The target is a deazaflavin-dependent oxidoreductase of the nitroreductase family, from an unclassified Mycobacterium.

Target sequence: MAGSKYWYTALLRHTGRRSGKSYATPLMAMRVRDGFLIALPYGTNVDWLRNVQVAGRASLQLRGQTYEVADPVIVDPATALPQLSATMRNAIRWLGVKNYLKLRRASTAITSAPGFPFDSA

Starting nanobody, numbered sequentially along the chain: EVQLVESGGGLVQTGGSLRLSCTASGSLSSLNVMGWYRQVPGTQYELVAGIKSSGSIYYEDSVKGRFTISRDNAKNTLYLQMNSLKPEDTGMYYCAGVDKETNSFSWGQGTQVTVSS

Co-folded model of the target and the binder:
């Protein structure tokens, strides 16, 4: 079964590989069967991504739910597109993005405070 | 960091029109890929329309021919002209973009569009 046709605002919490401090990076996530895809339209040379790759895990907060995610892998369109719904594929083909971060869901979602920012009023 | 502020929402009758604006506190050039999202039930989001700095445009099928996205870099403003509005178009509309340096997402607080029958 293909993934969701909806976009999810998400807050990716990760630990600085040098500082040890917690950081939060706002991202737009695509939900797929076994985890999440995050488009990387400006490539893979960014600090939050390196932090996640070094740790091998992170926390992804969507819509008042928090997911432990693991096994970060950079994938290409040939791997990413089949996991997406037809609607999402149209948008992604338009974007022309060559790199995606795949994060696998490592645990059942844990209900948390209202989600990142579109849930707040 | 670029801050985005949406405006132009309101109450309109079926068949009416609205023009949404999204003004950036900094240069829009830092946000190459921008779009308008609308919240659907269950706090999920549809990408309604997208625009690249190159001028390439995307529309979701349900709004093609009715909505027009445009970008005025001199005014640091993104627009969504919404014509022939339907009750199904009711929702909170958000302007958003992807930061060139971080691949992170920037978005505003939204503007409400309500279409009465």
């Amino acid at each position: 079964m293909a993934g969701s046709k909806y976009w999810y605002t998400a807050l990716l919490r990760h630990t600085g590989r040098r500082s040890g401090k917690s950081y939060a990076t706002p991202l737009m996530a695509m939900r797929v069967r076994d985890g999440f895809l995050i488009a990387l339209p400006y490539g893979t040379n960014v600090d939050w991504l390196r932090n996640v790759q070094v740790a091998g895990r992170a926390s992804l907060q969507l819509r008042g739910q928090t997911y432990e995610v693991a096994d970060p892998v950079i994938v290409d369109p040939a791997t990413a597109l089949p996991q997406l719904s037809a609607t999402m594929r149209n948008a992604i083909r338009w974007l022309g993005v060559k790199n995606y971060l795949k994060l696998r869901r490592a645990s059942t979602a844990i209900t948390s405070a209202p989600g990142f920012p579109f849930d707040s009023a | 960091e670029v801050q985005l502020v949406e405006s132009g929402g309101g109450l309109v009758q079926t068949g009416g029109s609205l023009r949404l604006s999204c003004t950036a506190s900094g240069s829009l050039s830092s946000l190459n890929v921008m779009g308008w999202y609308r919240q659907v039930p269950g706090t999920q989001y549809e990408l309604v329309a997208g625009i690249k700095s190159s001028g390439s445009i995307y529309y979701e099928d349900s709004v093609k021919g009715r909505f027009t996205i445009s970008r005025d870099n001199a005014k640091n403003t993104l627009y969504l002209q919404m014509n022939s509005l339907k009750p199904e178009d009711t929702g909170m509309y958000y302007c958003a973009g992807v930061d060139k340096e971080t691949n992170s997402f920037s978005w505003g607080q939204g503007t409400q569009v309500t279409v009465s029958s």

All structures and outcomes are computed rather than measured, each effect coming from a comparison of predicted interfaces.

Owing to Ser56→Thr/Asn103→Asp/Phe105→Tyr, the predicted complex weakens greatly, and the variant has no reliable pose. In the starting binder, Ser56 of CDR2 hydrogen-bonds to target Trp94. In CDR3, Asn103 packs against target Leu40 and Tyr42 and hydrogen-bonds to the backbone of Tyr42 and Gly43, while Phe105 pairs its backbone with target Pro26 and rests on Leu27 and Met28. Aspartate lacks asparagine's side-chain donor, which could matter, but no single substitution can be blamed. The starting sequence remains the working design.

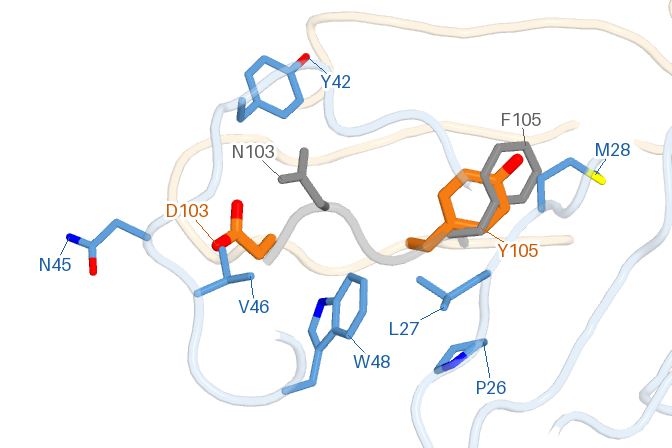
Asn103→Asp and Phe105→Tyr laid onto the earlier pose near target Pro26, Met28 and Tyr42, with old side chains gray, new ones orange and target residues blue. The close-ups each come from a single predicted structure, whose polar contacts are dashed; only those that persist from model to model count as bonds in the text.

Ser56→Asn seems to diminish predicted affinity sharply, leaving no dependable placement for the binder. Asparagine can form hydrogen bonds, but its polar atoms lie farther from the backbone than serine's hydroxyl. The bond to target Trp94 may therefore require a short reach, and serine is retained.

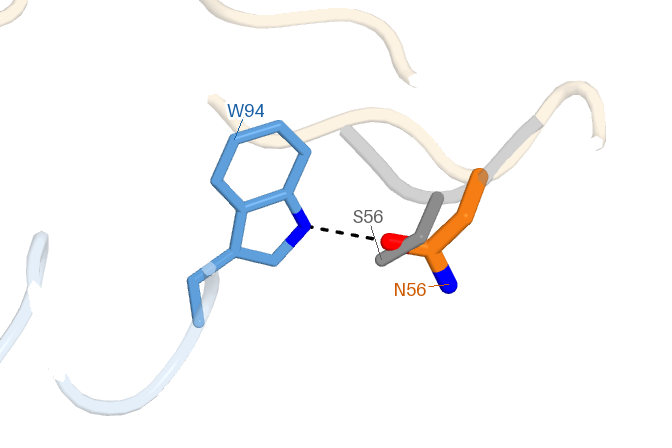
Ser56→Asn beside target Trp94.

Judged against the working design, Ile57→Thr confers improved binding in the model and is carried forward. Ile57, in CDR2, only grazes target Trp94, whereas Thr57 hydrogen-bonds to it through the binder's backbone. The smaller side chain may let this stretch of chain settle closer to the target helix. The gain comes although binder Asn32 loses a backbone hydrogen bond to target Tyr42 and binder Val98 loses contact with Pro41.

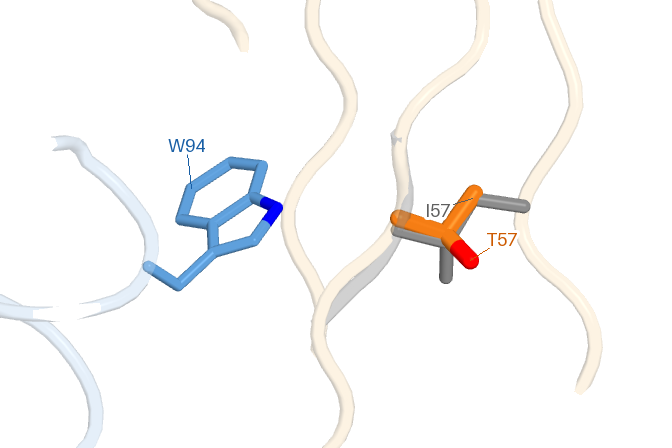
Ile57→Thr beside target Trp94.

The binder bearing Thr57→Val is predicted to engage the target about as tightly as the working design does. Valine has nearly the shape of threonine without its hydroxyl, and the backbone hydrogen bond to target Trp94 persists. This suggests that compactness matters more than polarity here. Threonine stays.

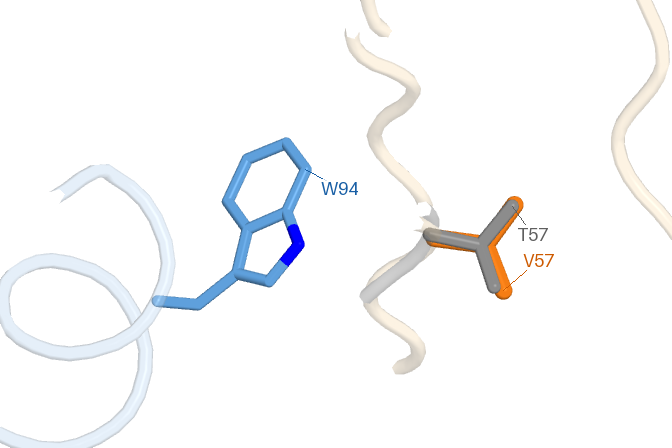
Thr57→Val beside target Trp94.

Owing to Asn103→Leu, the modelled complex weakens severely and loses any well-defined arrangement. Leucine is similar in size to asparagine and could in principle pack against target Leu40 and Tyr42, but its side chain cannot hydrogen-bond to the backbone of Tyr42 and Gly43. This target loop appears to need a polar partner, and the substitution is dropped.

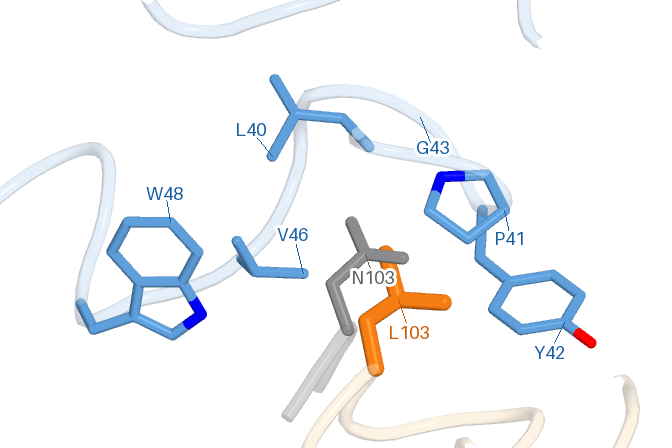
Asn103→Leu laid onto the earlier pose, near target Leu40, Tyr42 and Gly43.

Val33→Glu seems to reduce computed affinity drastically, with no trustworthy pose remaining. Val33, in CDR1, lies against target Trp94 and Leu95. A carboxylate pressed onto these hydrophobic side chains would give up water with little in return, which plausibly explains the loss. Valine is kept.

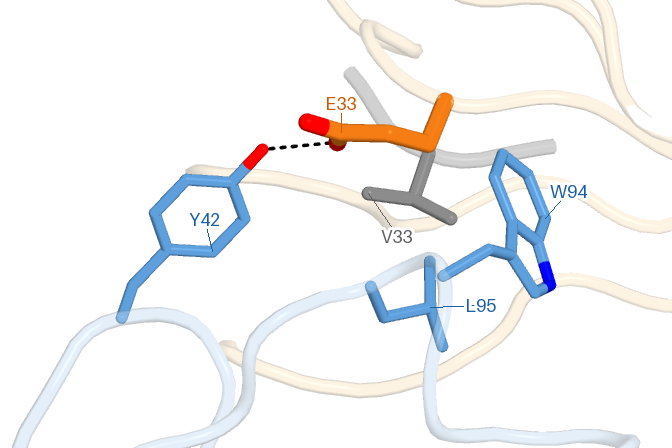
Val33→Glu near target Tyr42, Trp94 and Leu95.

Relative to the working design, Gly50→Tyr confers much poorer predicted binding and is set aside. Gly50, in CDR2, makes only marginal contact with target Trp94, and with tyrosine the binder cannot be placed reliably. The absence of a side chain may be what leaves room for the target's indole ring, so a sparse contact need not mark a cavity to fill.

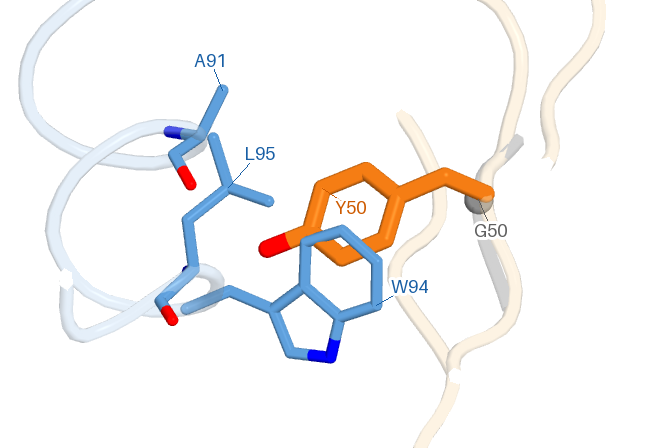
Gly50→Tyr laid onto the earlier pose, near target Ala91, Trp94 and Leu95.

The binder bearing Phe105→Trp is expected to engage the target more tightly than the working design does, and takes its place. Like phenylalanine, tryptophan pairs its backbone with target Pro26 and packs against Leu27 and Met28. Since the partners are the same, they do not explain the gain, although the broader ring may cover this hydrophobic strand more fully.

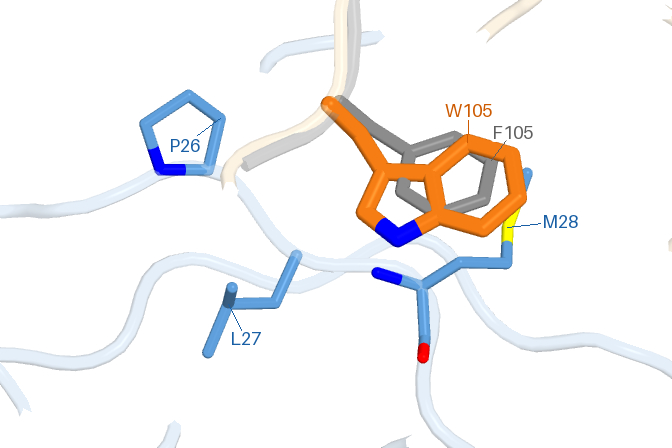
Phe105→Trp beside target Pro26, Leu27 and Met28.

With Ser104→Arg, the predicted complex stays about as stable as before. Ser104, in CDR3, merely brushes target Thr25, Pro26 and Leu27. Arginine packs against the first two, and binder Val33 gains a backbone hydrogen bond to target Tyr42. These additions bring no clear benefit, perhaps because ordering a long, flexible side chain has its own cost, and serine remains.

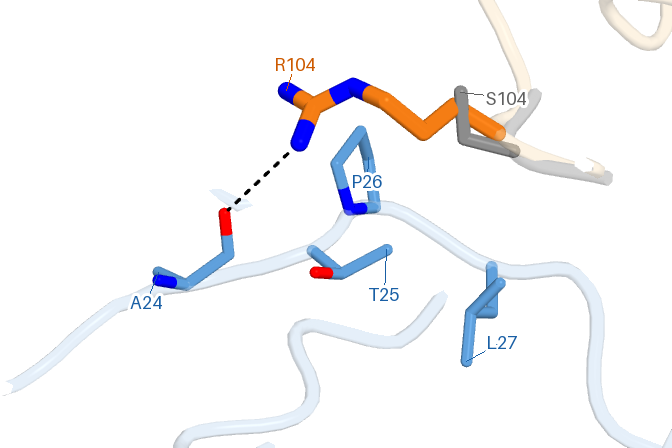
Ser104→Arg beside target Thr25, Pro26 and Leu27.

Tyr58→Ile seems to lower predicted affinity steeply and yields no credible pose. Tyr58, in CDR2, spans Asn90, Ala91 and Trp94 on the target helix. Isoleucine is hydrophobic, but it is shorter and branched near the backbone, and probably cannot replace the flat face of the ring. Tyrosine is retained.

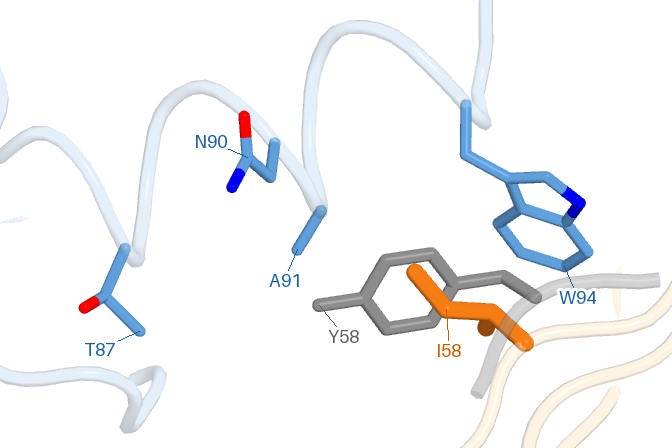
Tyr58→Ile near target Asn90, Ala91 and Trp94.

Judged against the working design, Gly50→Lys/Lys52→Val/Lys100→Leu confers greatly diminished binding in the model, which finds no convincing pose. Lys52, in CDR2, ordinarily packs along target Trp94 and Leu95 and hydrogen-bonds to their backbone, while Lys100, in CDR3, rests on Tyr42. Valine cannot supply those side-chain bonds, and lysine at position 50 may crowd Trp94. The effects cannot be separated, and none of the substitutions is kept.

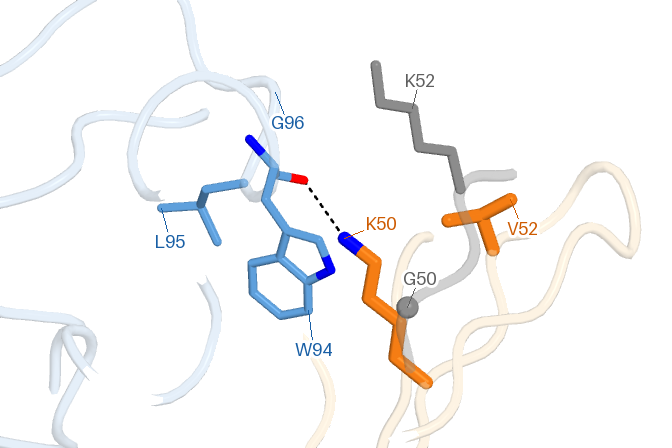
Lys52→Val and Gly50→Lys near target Trp94, Leu95 and Gly96.

The binder bearing Thr102→Ile is predicted to hold the target less tightly than the working design does. This CDR3 position keeps its backbone hydrogen bond to target Trp48, and binder Ser104 even gains a bond to the backbone of Pro26. The contacts thus leave the decline unexplained. Threonine stays.

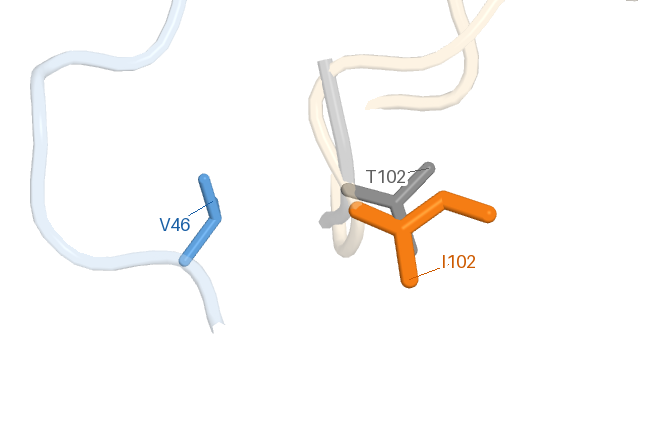
Thr102→Ile beside target Val46.

Owing to Asn32→Asp/Val98→Ile/Asn103→Gln, the computed complex strengthens, and this variant becomes the working design. Asp32, in CDR1, packs against and hydrogen-bonds to target Tyr42, as asparagine does. Ile98, in CDR3, meets the same Pro41 and Tyr42 as valine does in the preceding design. Gln103 preserves the packing on Leu40 and Tyr42 and the bonds to the backbone of Tyr42 and Gly43, and also reaches Val46. A longer amide seems compatible with this loop, but the improvement can be credited only to the set.

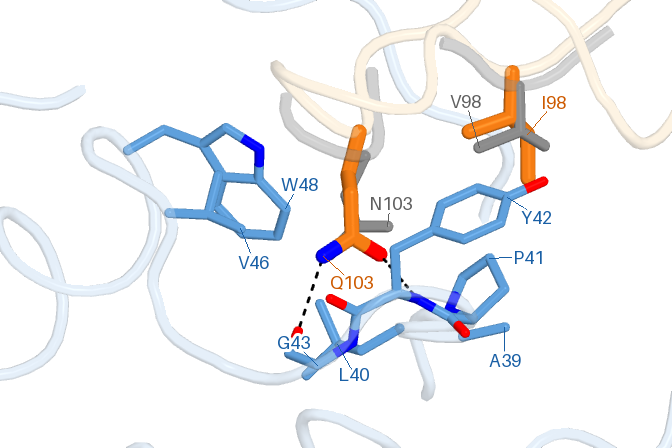
Asn103→Gln and Val98→Ile near target Leu40, Pro41, Tyr42, Gly43 and Val46.

Tyr58→Val seems to cut modelled affinity heavily and is not adopted. Valine keeps contact with target Trp94 but loses Asn90 and Ala91, and the binder shifts. In its framework, Gln44 now touches target Thr87 and Leu47 touches Trp94, while Val40 leaves Tyr6, Thr43 leaves Arg63, and Gln44 loses its hydrogen bond to Tyr8. Together with the isoleucine result, this suggests that the ring helps set the orientation of the whole binder.

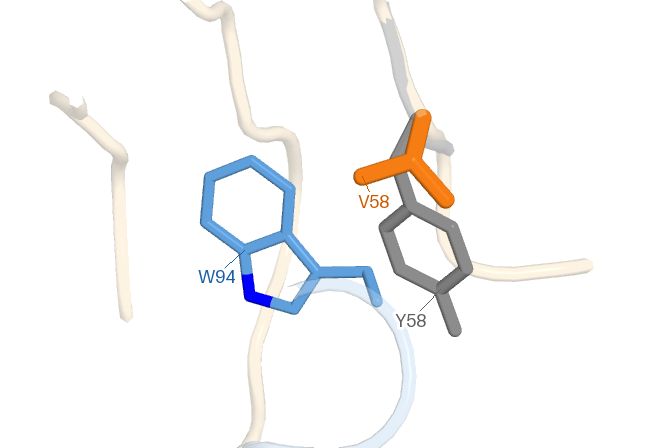
Tyr58→Val beside target Trp94, with the old binder laid onto the new pose.

Compared with the working design, Tyr58→Phe confers essentially no change in predicted binding. Phenylalanine covers target Asn90, Ala91 and Trp94 just as tyrosine does. Given the two aliphatic variants, the aromatic ring appears to be the important feature and the hydroxyl dispensable. Tyrosine remains in place.

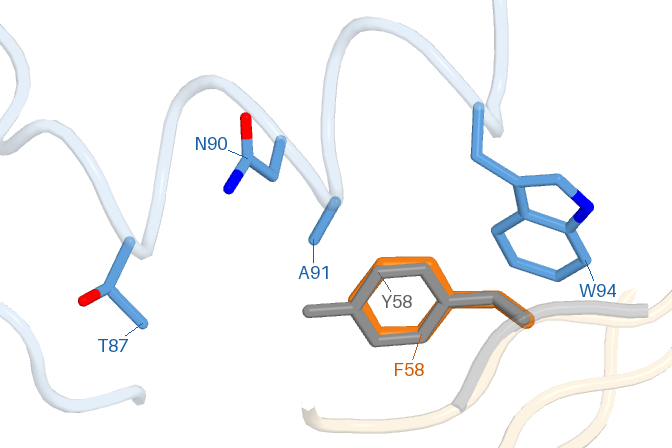
Tyr58→Phe beside target Asn90, Ala91 and Trp94.

The binder bearing Ile98→Leu is expected to engage the target less tightly than the working design does, so isoleucine is kept. Leucine still packs against target Pro41 and Tyr42, but in the binder's framework Gln44 loses its hydrogen bond to target Tyr8 and Tyr45 its packing on Trp7. Moving the side-chain branch outward may alter how the binder sits, with consequences elsewhere in the interface.

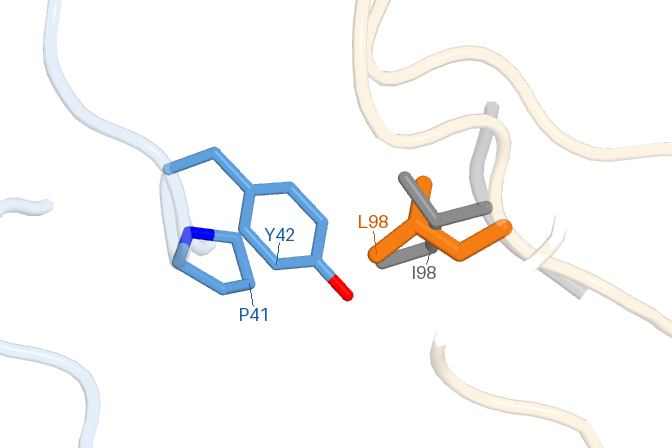
Ile98→Leu beside target Pro41 and Tyr42.

The best design overall carries Asn32→Asp/Ile57→Thr/Val98→Ile/Asn103→Gln/Phe105→Trp. It is predicted to bind far better than the starting nanobody, and its interface is modelled with confidence.

Final sequence: EVQLVESGGGLVQTGGSLRLSCTASGSLSSLDVMGWYRQVPGTQYELVAGIKSSGSTYYEDSVKGRFTISRDNAKNTLYLQMNSLKPEDTGMYYCAGIDKETQSWSWGQGTQVTVSS

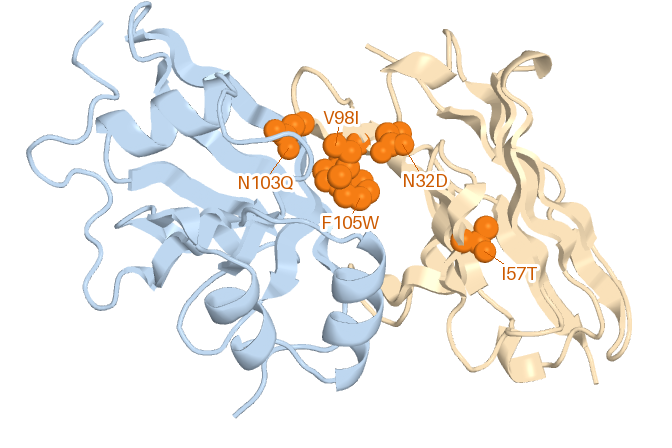
The whole final complex, with the target pale blue, the binder pale orange and side chains that differ from the start shown as orange spheres.

The predictions favor a binder that fits closely around the target helix bearing Trp94 and Leu95. This means an aromatic ring at binder position 58, hydrophobic valine at 33, glycine at 50, serine at 56 and compact threonine or valine at 57. Lys52 bonds to the helix backbone, although its contribution is not isolated.

At the target's Tyr42 loop, the models favor an amide at binder position 103, isoleucine over leucine at 98 and threonine over isoleucine at 102, with Asp32, Ile98 and Gln103 supported as a group. On the strand from Pro26 to Met28, they prefer tryptophan to phenylalanine at binder position 105. The framework completes the interface, with Tyr37, Gln44, Tyr45, Leu47 and Trp107 among the residues meeting target Trp7, Tyr8 and Thr9, though none of these is varied.

The changes the predictions most disfavor are a negative charge at binder position 33, bulk at 50, asparagine at 56, a branched aliphatic side chain in place of the ring at 58, and a nonpolar replacement for the amide at 103.